# Replacements in an antibody Fv against a Bacillales spore coat protein

The target is a spore coat protein from Bacillales, possibly a single domain of it: MNHNKDYDRDHDREDTLHTGGLQDVLKQAYEVEDELMRQYMITAERIHDNPELKDRLLNFAQGNAKRTRQLQDELKQL

The starting Fv, numbered sequentially along each chain (H: heavy, L: light, target residues unprefixed): VH: QVQLVQSGAEVKKPGASVKVSCKASGYNIRMSTINWVRQAPGQGLEWMGWIIVLDGSTNYAQKVQGRVTMTADTSTSTAYMDLRSLRSDDTAVYYCARPYLPNPYNPMDVWGQGTTVTVSS VL: DIVMTQTPLSLSVTPGQPASISCKSSQSLYDIALGTLLYWYLQKPGQPPQLLIYKASNRYSGVPDRFSGSGSGTDFTLKISRVEAEDVGIYYCMQNYDDPITFGQGTKVEIK

A model of the two together, with the target as the first chain:
């Protein structure tokens, strides 16, 4: 496998994501993460008699929240 | 009804510390970020930092970096701002404020009533 | 740091007349995922700030329709179509596009 800094193997250029396409992919990923965070937080608020599941869903929401921030930071740099 | 209720006024000497509390009611504090904003007498608003309550991560304004610690206790639904090595120019009203969701990019829509901290010799 | 510059810093208005406040940011506040991260707050005498406008042009819940926000990029305007006595206070623009969160200097609105 060619890992030199200039180029790996020649690829079909249609496999390469350019800045506009990359922005679209990362924005879509952000939207998915944000929606999952909302769903987990809303569901956790409705759990009253299963503290282990409630905590697990809030931990999932924490992961989603962290990734939305990371994706926003990446989008700002493009 | 969502509320943030802060601790009472403090008078301190230079070099002392102050710990301001901000108790949330009407919602689960784990679901929000808490910002701290201060206002010196006759001056505008100055952001001090935020804490994402869910994971405990913080970001502090450079002017107070190294002197401030922001924490939260989810069991009492209370956020805290501890400011150390007080100077006379720390005299201000200190506000806590929250966005609705844990993302710090949401607007601060609910504010506490403010806590006056006076630093004088 | 993003510098937020308000003009005017003081405004004296006859009741029932319009008012307009400008806010300029030192860089664009447009976020590709979140839109324009510009907010307007009113601080009435003796009170904490209250949110009026979020994301440049959206009125917050309970805010009268005489308040409107506009602008994009770096130039923003808050308009009050007919100023009332209860609108007295200091108006701040704020950005949360980048840390540190920063506010404009404030515009004091008074009734003459």
């Amino acid at each position: 496998m060619n890992h030199n800094k200039d180029y790996d193997r020649d690829h079909d250029r249609e496999d390469t994501l350019h800045t506009g396409g990359l922005q679209d992919v990362l924005k879509q990923a952000y939207e998915v993460e944000d929606e999952l965070m909302r769903q987990y937080m809303i569901t956790a608020e409705r759990i009253h008699d299963n503290p282990e599941l409630k905590d697990r869903l809030l931990n999932f929401a924490q992961g989603n929240a962290k990734r939305t921030r990371q994706l926003q930071d990446e989008l700002k740099q493009l | 009804q969502v509320q943030l209720v802060q601790s009472g006024a403090e008078v301190k000497k230079p070099g002392a510390s102050v710990k301001v509390s901000c108790k949330a009611s009407g919602y689960n504090i784990r679901m929000s970020t808490i910002n701290w904003v201060r206002q010196a007498p006759g001056q505008g608003l100055e952001w001090m930092g935020w804490i994402i309550v869910l994971d405990g991560s913080t970001n502090y304004a450079q002017k107070v970096q190294g002197r401030v610690t922001m924490t939260a206790d989810t069991s009492t639904s209370t956020a805290y701002m501890d400011l150390r090595s007080l100077r006379s120019d720390d005299t201000a009203v200190y506000y806590c404020a929250r966005p609705y969701l844990p993302n710090p990019y949401n607007p601060m829509d609910v504010w506490g009533q403010g806590t006056t901290v006076t630093v004088s010799s | 740091d993003i510098v937020m510059t308000q003009t005017p810093l003081s405004l004296s208005v006859t009741p029932g007349q319009p008012a307009s406040i400008s806010c300029k940011s030192s860089q664009s506040l447009y976020d590709i995922a979140l839109g324009t991260l510009l907010y307007w707050y009113l601080q009435k005498p003796g009170q904490p700030p209250q949110l009026l406008i979020y994301k440049a042009s959206n009125r917050y819940s309970g805010v009268p329709d005489r308040f409107s926000g506009s602008g994009s990029g770096t130039d923003f305007t808050l308009k009050i179509s007919r100023v009332e006595a209860e609108d007295v206070g200091i108006y701040y623009c704020m950005q949360n596009y980048d840390d540190p969160i920063t506010f404009g200097q404030g515009t004091k609105v008074e009734i003459k």

All structures described here, and all gains, losses and ties in binding, are computational estimates rather than measurements.

## Trial 1: H:Pro99 to Gly, H:Leu101 to Tyr, L:Leu34 to His

With these replacements, the binder's predicted hold on the target tightens. The starting design cannot be placed reliably, so its contacts are unknown. Now H:Tyr101 rests against target Met37 and Arg38, while L:His34 lies against Tyr30 and Gln72 and hydrogen-bonds to the former. H:Gly99 makes no lasting contact. Their separate contributions are unresolved, and all three enter the running best.

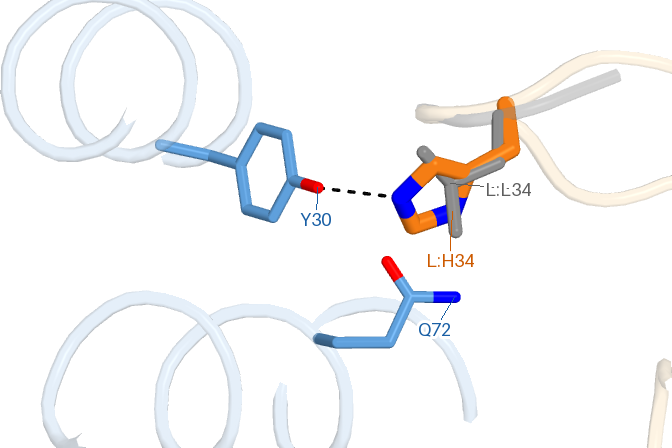
L:Leu34 to His beside Tyr30 and Gln72, with the old side chain gray, the new one orange and target residues blue. The close-ups each come from a single predicted structure, whose polar contacts are dashed; the text counts only contacts that most of the models share.

## Trial 2: H:Tyr101 to Gly, L:His34 to Leu

When this pair is introduced, modelled binding is essentially unchanged. Glycine gives up the contacts with Met37 and Arg38. Leucine still touches Tyr30 and Gln72, but its side chain cannot hydrogen-bond, and the salt bridge from L:Asp98 to Lys76 also disappears. These losses do not explain the tie, which suggests that neither ring is indispensable at this stage. The running best stands.

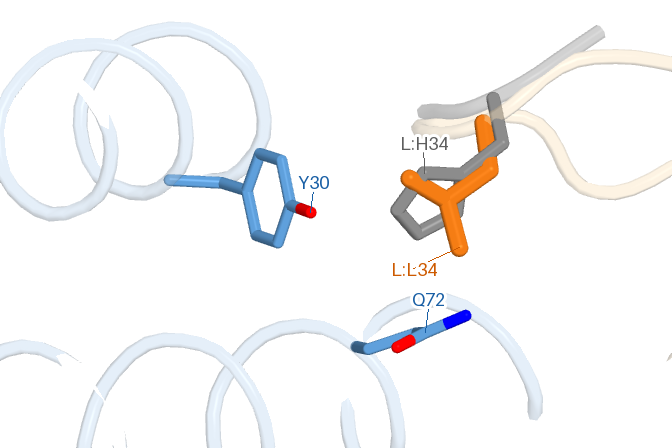
L:His34 to Leu, with target Tyr30 and Gln72.

## Trial 3: H:Ser57 to Ala, L:Ala33 to Val

With both in place, the binder is expected to bind far better, and both are kept. H:Ala57 only grazes Arg69, as serine did, and L:Val33 meets Tyr30, as alanine did. Elsewhere, H:Leu54 reaches Met37 and the L:Ile32 backbone gains a hydrogen bond to Lys27, while H:Pro102 leaves Met41 and L:His34 leaves Gln72. The bulkier valine may help reseat its loop, but neither replacement is tested alone.

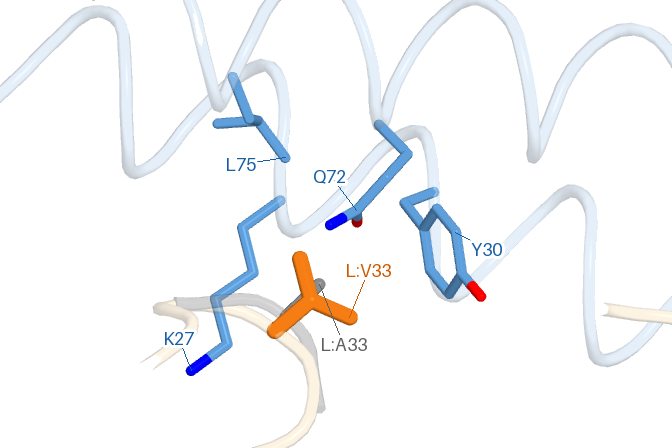
L:Ala33 to Val among target Lys27, Tyr30, Gln72 and Leu75.

## Trial 4: L:Tyr97 to Arg, L:Asp99 to Val

With this pair, the computed hold tightens, and both join the running best. L:Arg97 retains the backbone hydrogen bond to Lys76, but loses the tyrosine's packing and brings a positive charge near that lysine. Neither L:Asp99 nor L:Val99 engages the target steadily. The contacts do not account for the gain.

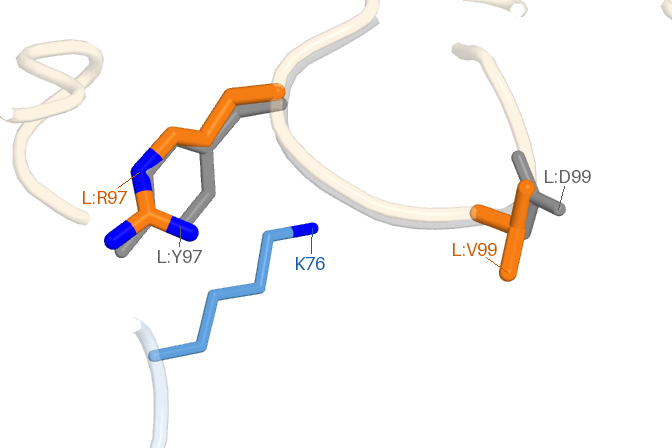
L:Tyr97 to Arg and L:Asp99 to Val, with target Lys76.

## Trial 5: H:Met31 to Arg

When this replacement is introduced, predicted binding improves. Methionine lay against Met41; arginine preserves that contact and adds a salt bridge to Glu45, while H:Pro102 returns to Met41. Arginine probably suits this spot because its long hydrocarbon stem can cover a nonpolar residue while its charged tip reaches an acid. It is carried forward.

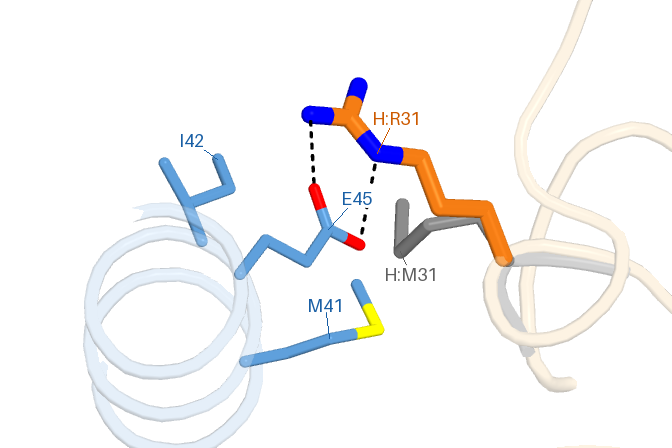
H:Met31 to Arg beside target Met41, Ile42 and Glu45.

## Trial 6: H:Tyr101 to Lys, L:Arg97 to Leu

With these in place, the binder is expected to bind worse, and neither is kept. In the running best, H:Tyr101 hydrogen-bonds to Asp34 and lies against both Asp34 and Met37. Lysine merely brushes Asp34 despite its complementary charge. L:Leu97 preserves the backbone bond to Lys76, so the visible loss is at H:101, although either replacement could contribute.

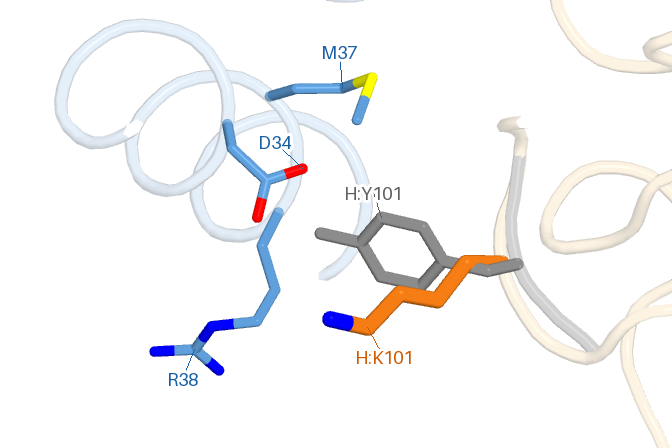
H:Tyr101 to Lys near target Asp34, Met37 and Arg38.

## Trial 7: H:Arg30 to Glu, H:Ala57 to Ile, L:Arg97 to Asn

With this set, the modelled hold loosens. H:Ile57 now leans on Arg69, L:Asn97 adds a hydrogen bond to Lys76, and L:Asp31 forms a salt bridge with that lysine. However, H:Glu30 scarcely reaches Leu58, where arginine rested. H:Arg31 and H:Pro102 also leave Met41, and H:Tyr105 loses its hydrogen bond to Lys76. The losses apparently outweigh the gains, and the set is dropped.

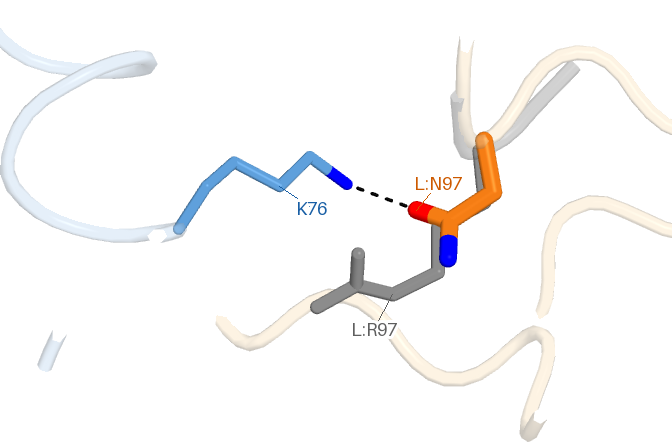
L:Arg97 to Asn beside target Lys76.

## Trial 8: H:Tyr101 to Arg, L:Asp31 to Tyr

When these are introduced, computed binding is greatly weakened. H:Arg101 forms a salt bridge with Asp34 but abandons Met37. L:Asp31 hydrogen-bonded to Gln72; the larger tyrosine bonds to that residue's backbone and covers Gln72 and Lys76. Its neighbours gain contacts, but L:Ile32 loses its backbone bond to Lys27. Lost packing and a shifted light-chain loop may share responsibility. Neither replacement is retained.

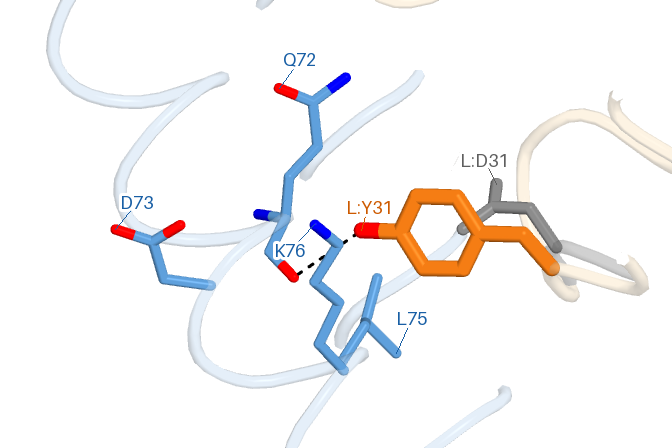
L:Asp31 to Tyr with target Gln72, Asp73, Leu75 and Lys76.

## Trial 9: H:Leu54 to Trp, L:Arg97 to Ser

With both in place, the binder is predicted to bind far worse. H:Leu54 nestled among Met37, Met41, Ala61 and Gln62, with a backbone hydrogen bond to Gln62. Tryptophan instead lies against Gln62 and Lys66, and H:Asn28, H:Arg30 and H:Asp55 lose contacts. Because L:Ser97 keeps the backbone bond to Lys76, the likelier explanation is a ring too large for the leucine's site. The running best is unchanged.

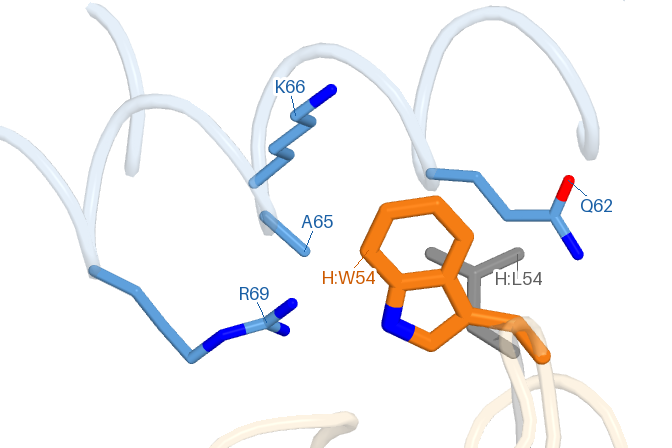
H:Leu54 to Trp near target Gln62, Ala65, Lys66 and Arg69, with the old binder laid onto the new pose.

## Trial 10: H:Asn28 to Arg, H:Arg31 to Asn, H:Pro102 to Tyr

With these replacements, the predicted hold loosens sharply. H:Arg28 touches Glu45 without the former hydrogen bond, while H:Asn31 hydrogen-bonds to Glu45 but loses the salt bridge and the Met41 contact. H:Tyr102 keeps Met37 and bonds to the backbone of Asp34 and Arg38, yet also leaves Met41, which H:Arg30 now touches. An arginine nearby seems no substitute for one at H:31, though that effect is not isolated. All are discarded.

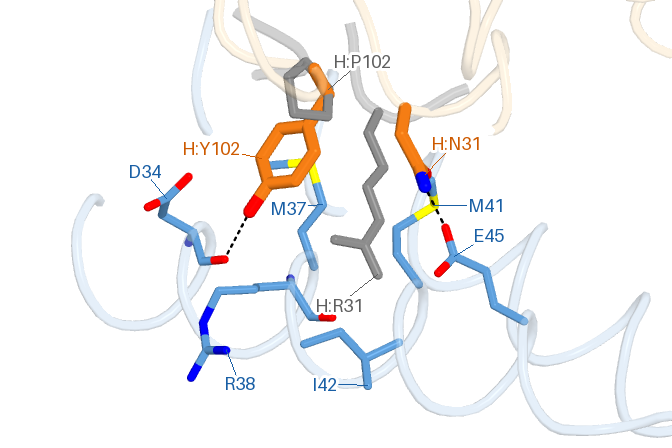
H:Pro102 to Tyr and H:Arg31 to Asn, with target Asp34, Met37, Arg38, Met41 and Glu45.

## Trial 11: H:Arg30 to Ser, H:Leu54 to Ile

When this pair is introduced, modelled binding is much weakened. The short serine loses the arginine's contact with Leu58. Isoleucine retains Met41, Ala61 and Gln62 but misses Met37, perhaps because it branches closer to the backbone than leucine. Both changes withdraw from nonpolar target residues, a plausible cost, and neither is kept.

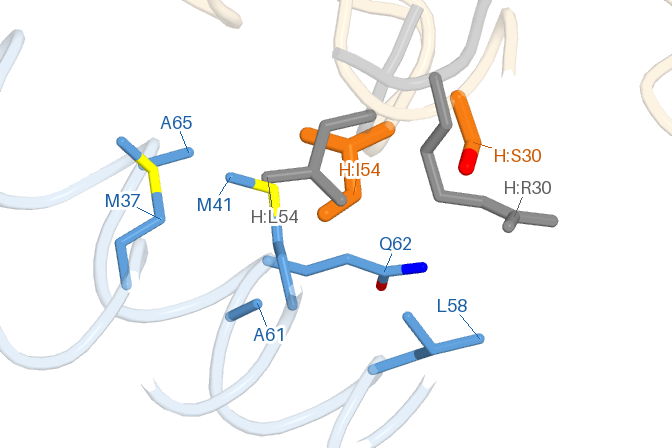
H:Leu54 to Ile and H:Arg30 to Ser, with target Met37, Met41, Leu58, Ala61 and Gln62.

## Trial 12: H:Arg31 to Met, L:His34 to Leu, L:Arg97 to Tyr

With these starting residues restored, the binder is expected to bind far worse. Contact with Met41 and Tyr30 survives and L:Tyr97 again lies along Lys76, but the Glu45 salt bridge and Tyr30 hydrogen bond vanish. H:Tyr105 and L:Ile32 lose hydrogen bonds too, and H:Leu54 leaves Met37. The result agrees with the benefit of H:Arg31 in trial 5, without isolating it. The running best stands.

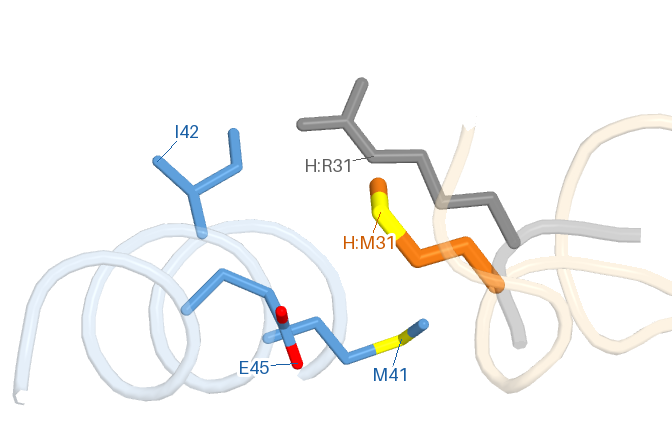
H:Arg31 to Met beside target Met41, Ile42 and Glu45.

## Trial 13: H:Arg30 to Asp, H:Arg31 to His, H:Tyr101 to Leu

With this set, the computed hold loosens. H:Asp30 leaves Leu58 and only skims Met41. H:His31, shorter than arginine and mostly uncharged, keeps Met41 but forms no bridge to Glu45. H:Leu101 touches Arg38 instead of Asp34 and Met37. Poorer pairing with the target's acids may contribute, and the set is dropped.

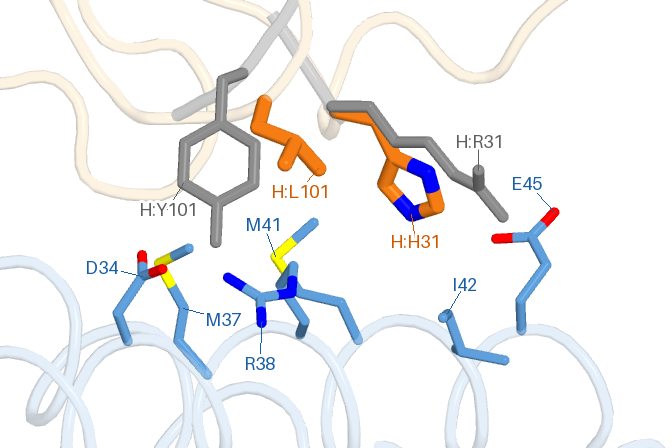
H:Arg31 to His and H:Tyr101 to Leu, with target Asp34, Met37, Arg38, Met41 and Glu45.

## Trial 14: H:Arg31 to Ile, H:Asp55 to Leu, L:His34 to Leu

When these are introduced, predicted binding falls steeply. The new side chains still meet Met41, Gln62 and Tyr30, respectively, and H:Leu55 adds Ala65 and Lys66. Gone are the salt bridges to Glu45 and Arg69, the hydrogen bond to Tyr30, and the contact of H:Leu54 with Met37. Added hydrophobic surface apparently cannot repay these losses. None is carried forward.

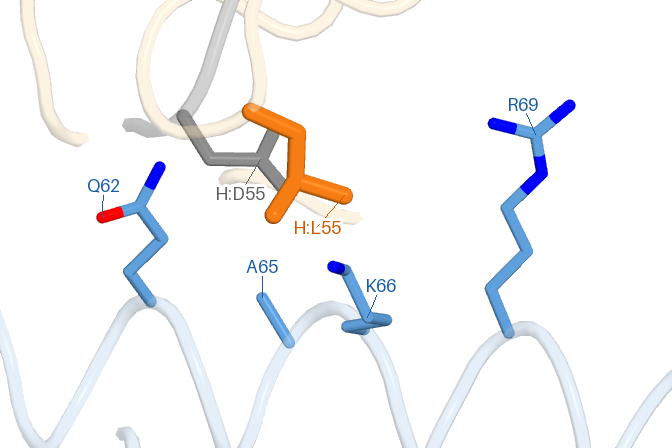
H:Asp55 to Leu among target Gln62, Ala65, Lys66 and Arg69.

## Trial 15: H:Asn103 to Met

With methionine in place, the binder is expected to bind worse. Asparagine hardly touched Tyr30, whereas methionine lies against Tyr30, Thr68 and Arg69, and H:Pro104 also reaches Arg69. These added contacts leave the decline unexplained. The running best keeps its asparagine.

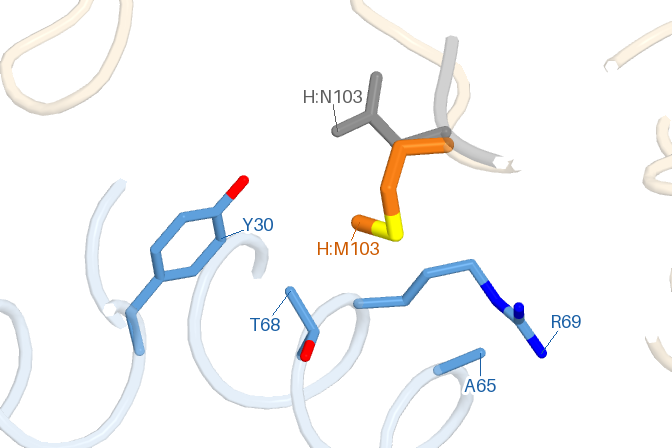
H:Asn103 to Met among target Tyr30, Ala65, Thr68 and Arg69.

## The final design and what the target favors

The overall best is the design from trial 5. It carries H:Arg31, H:Ala57, H:Gly99, H:Tyr101, L:Val33, L:His34, L:Arg97 and L:Val99, has a confidently modelled interface, and is predicted to bind far better than the start.

Its sequence is: VH: QVQLVQSGAEVKKPGASVKVSCKASGYNIRRSTINWVRQAPGQGLEWMGWIIVLDGATNYAQKVQGRVTMTADTSTSTAYMDLRSLRSDDTAVYYCARGYYPNPYNPMDVWGQGTTVTVSS VL: DIVMTQTPLSLSVTPGQPASISCKSSQSLYDIVHGTLLYWYLQKPGQPPQLLIYKASNRYSGVPDRFSGSGSGTDFTLKISRVEAEDVGIYYCMQNRDVPITFGQGTKVEIK

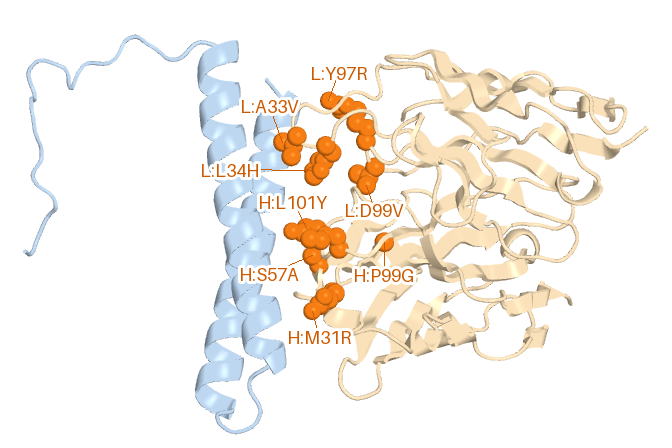
The final complex, with the target pale blue, the binder pale orange and side chains that differ from the start as orange spheres.

On this helical surface, the predictions favor covering Met37 and Met41 while pairing with the surrounding charges. The clearest preference is for the long, positive H:Arg31, which spans Met41 and Glu45. Combined replacements also support leucine at H:54 against both methionines, a long side chain at H:30 against Leu58, and an acid at H:55 facing Arg69. H:Pro102 adds to the methionine cover, and H:Tyr101 links Asp34 and Met37, although glycine there is tolerated in an earlier pairing.

In the light chain, the favored design sets the nonpolar L:Val33 and the hydrogen-bonding L:His34 against Tyr30, with the acids L:Asp31 and L:Asp98 facing Gln72 and Lys76. L:97 holds Lys76 through its backbone with every side chain tried.

The predictions disfavor methionine at H:103, and combinations that enlarge or rebranch H:Leu54, shorten H:Arg30, put a positive charge at H:101, or trade salt bridges for hydrophobic contact. Touching more of the target does not by itself improve predicted binding.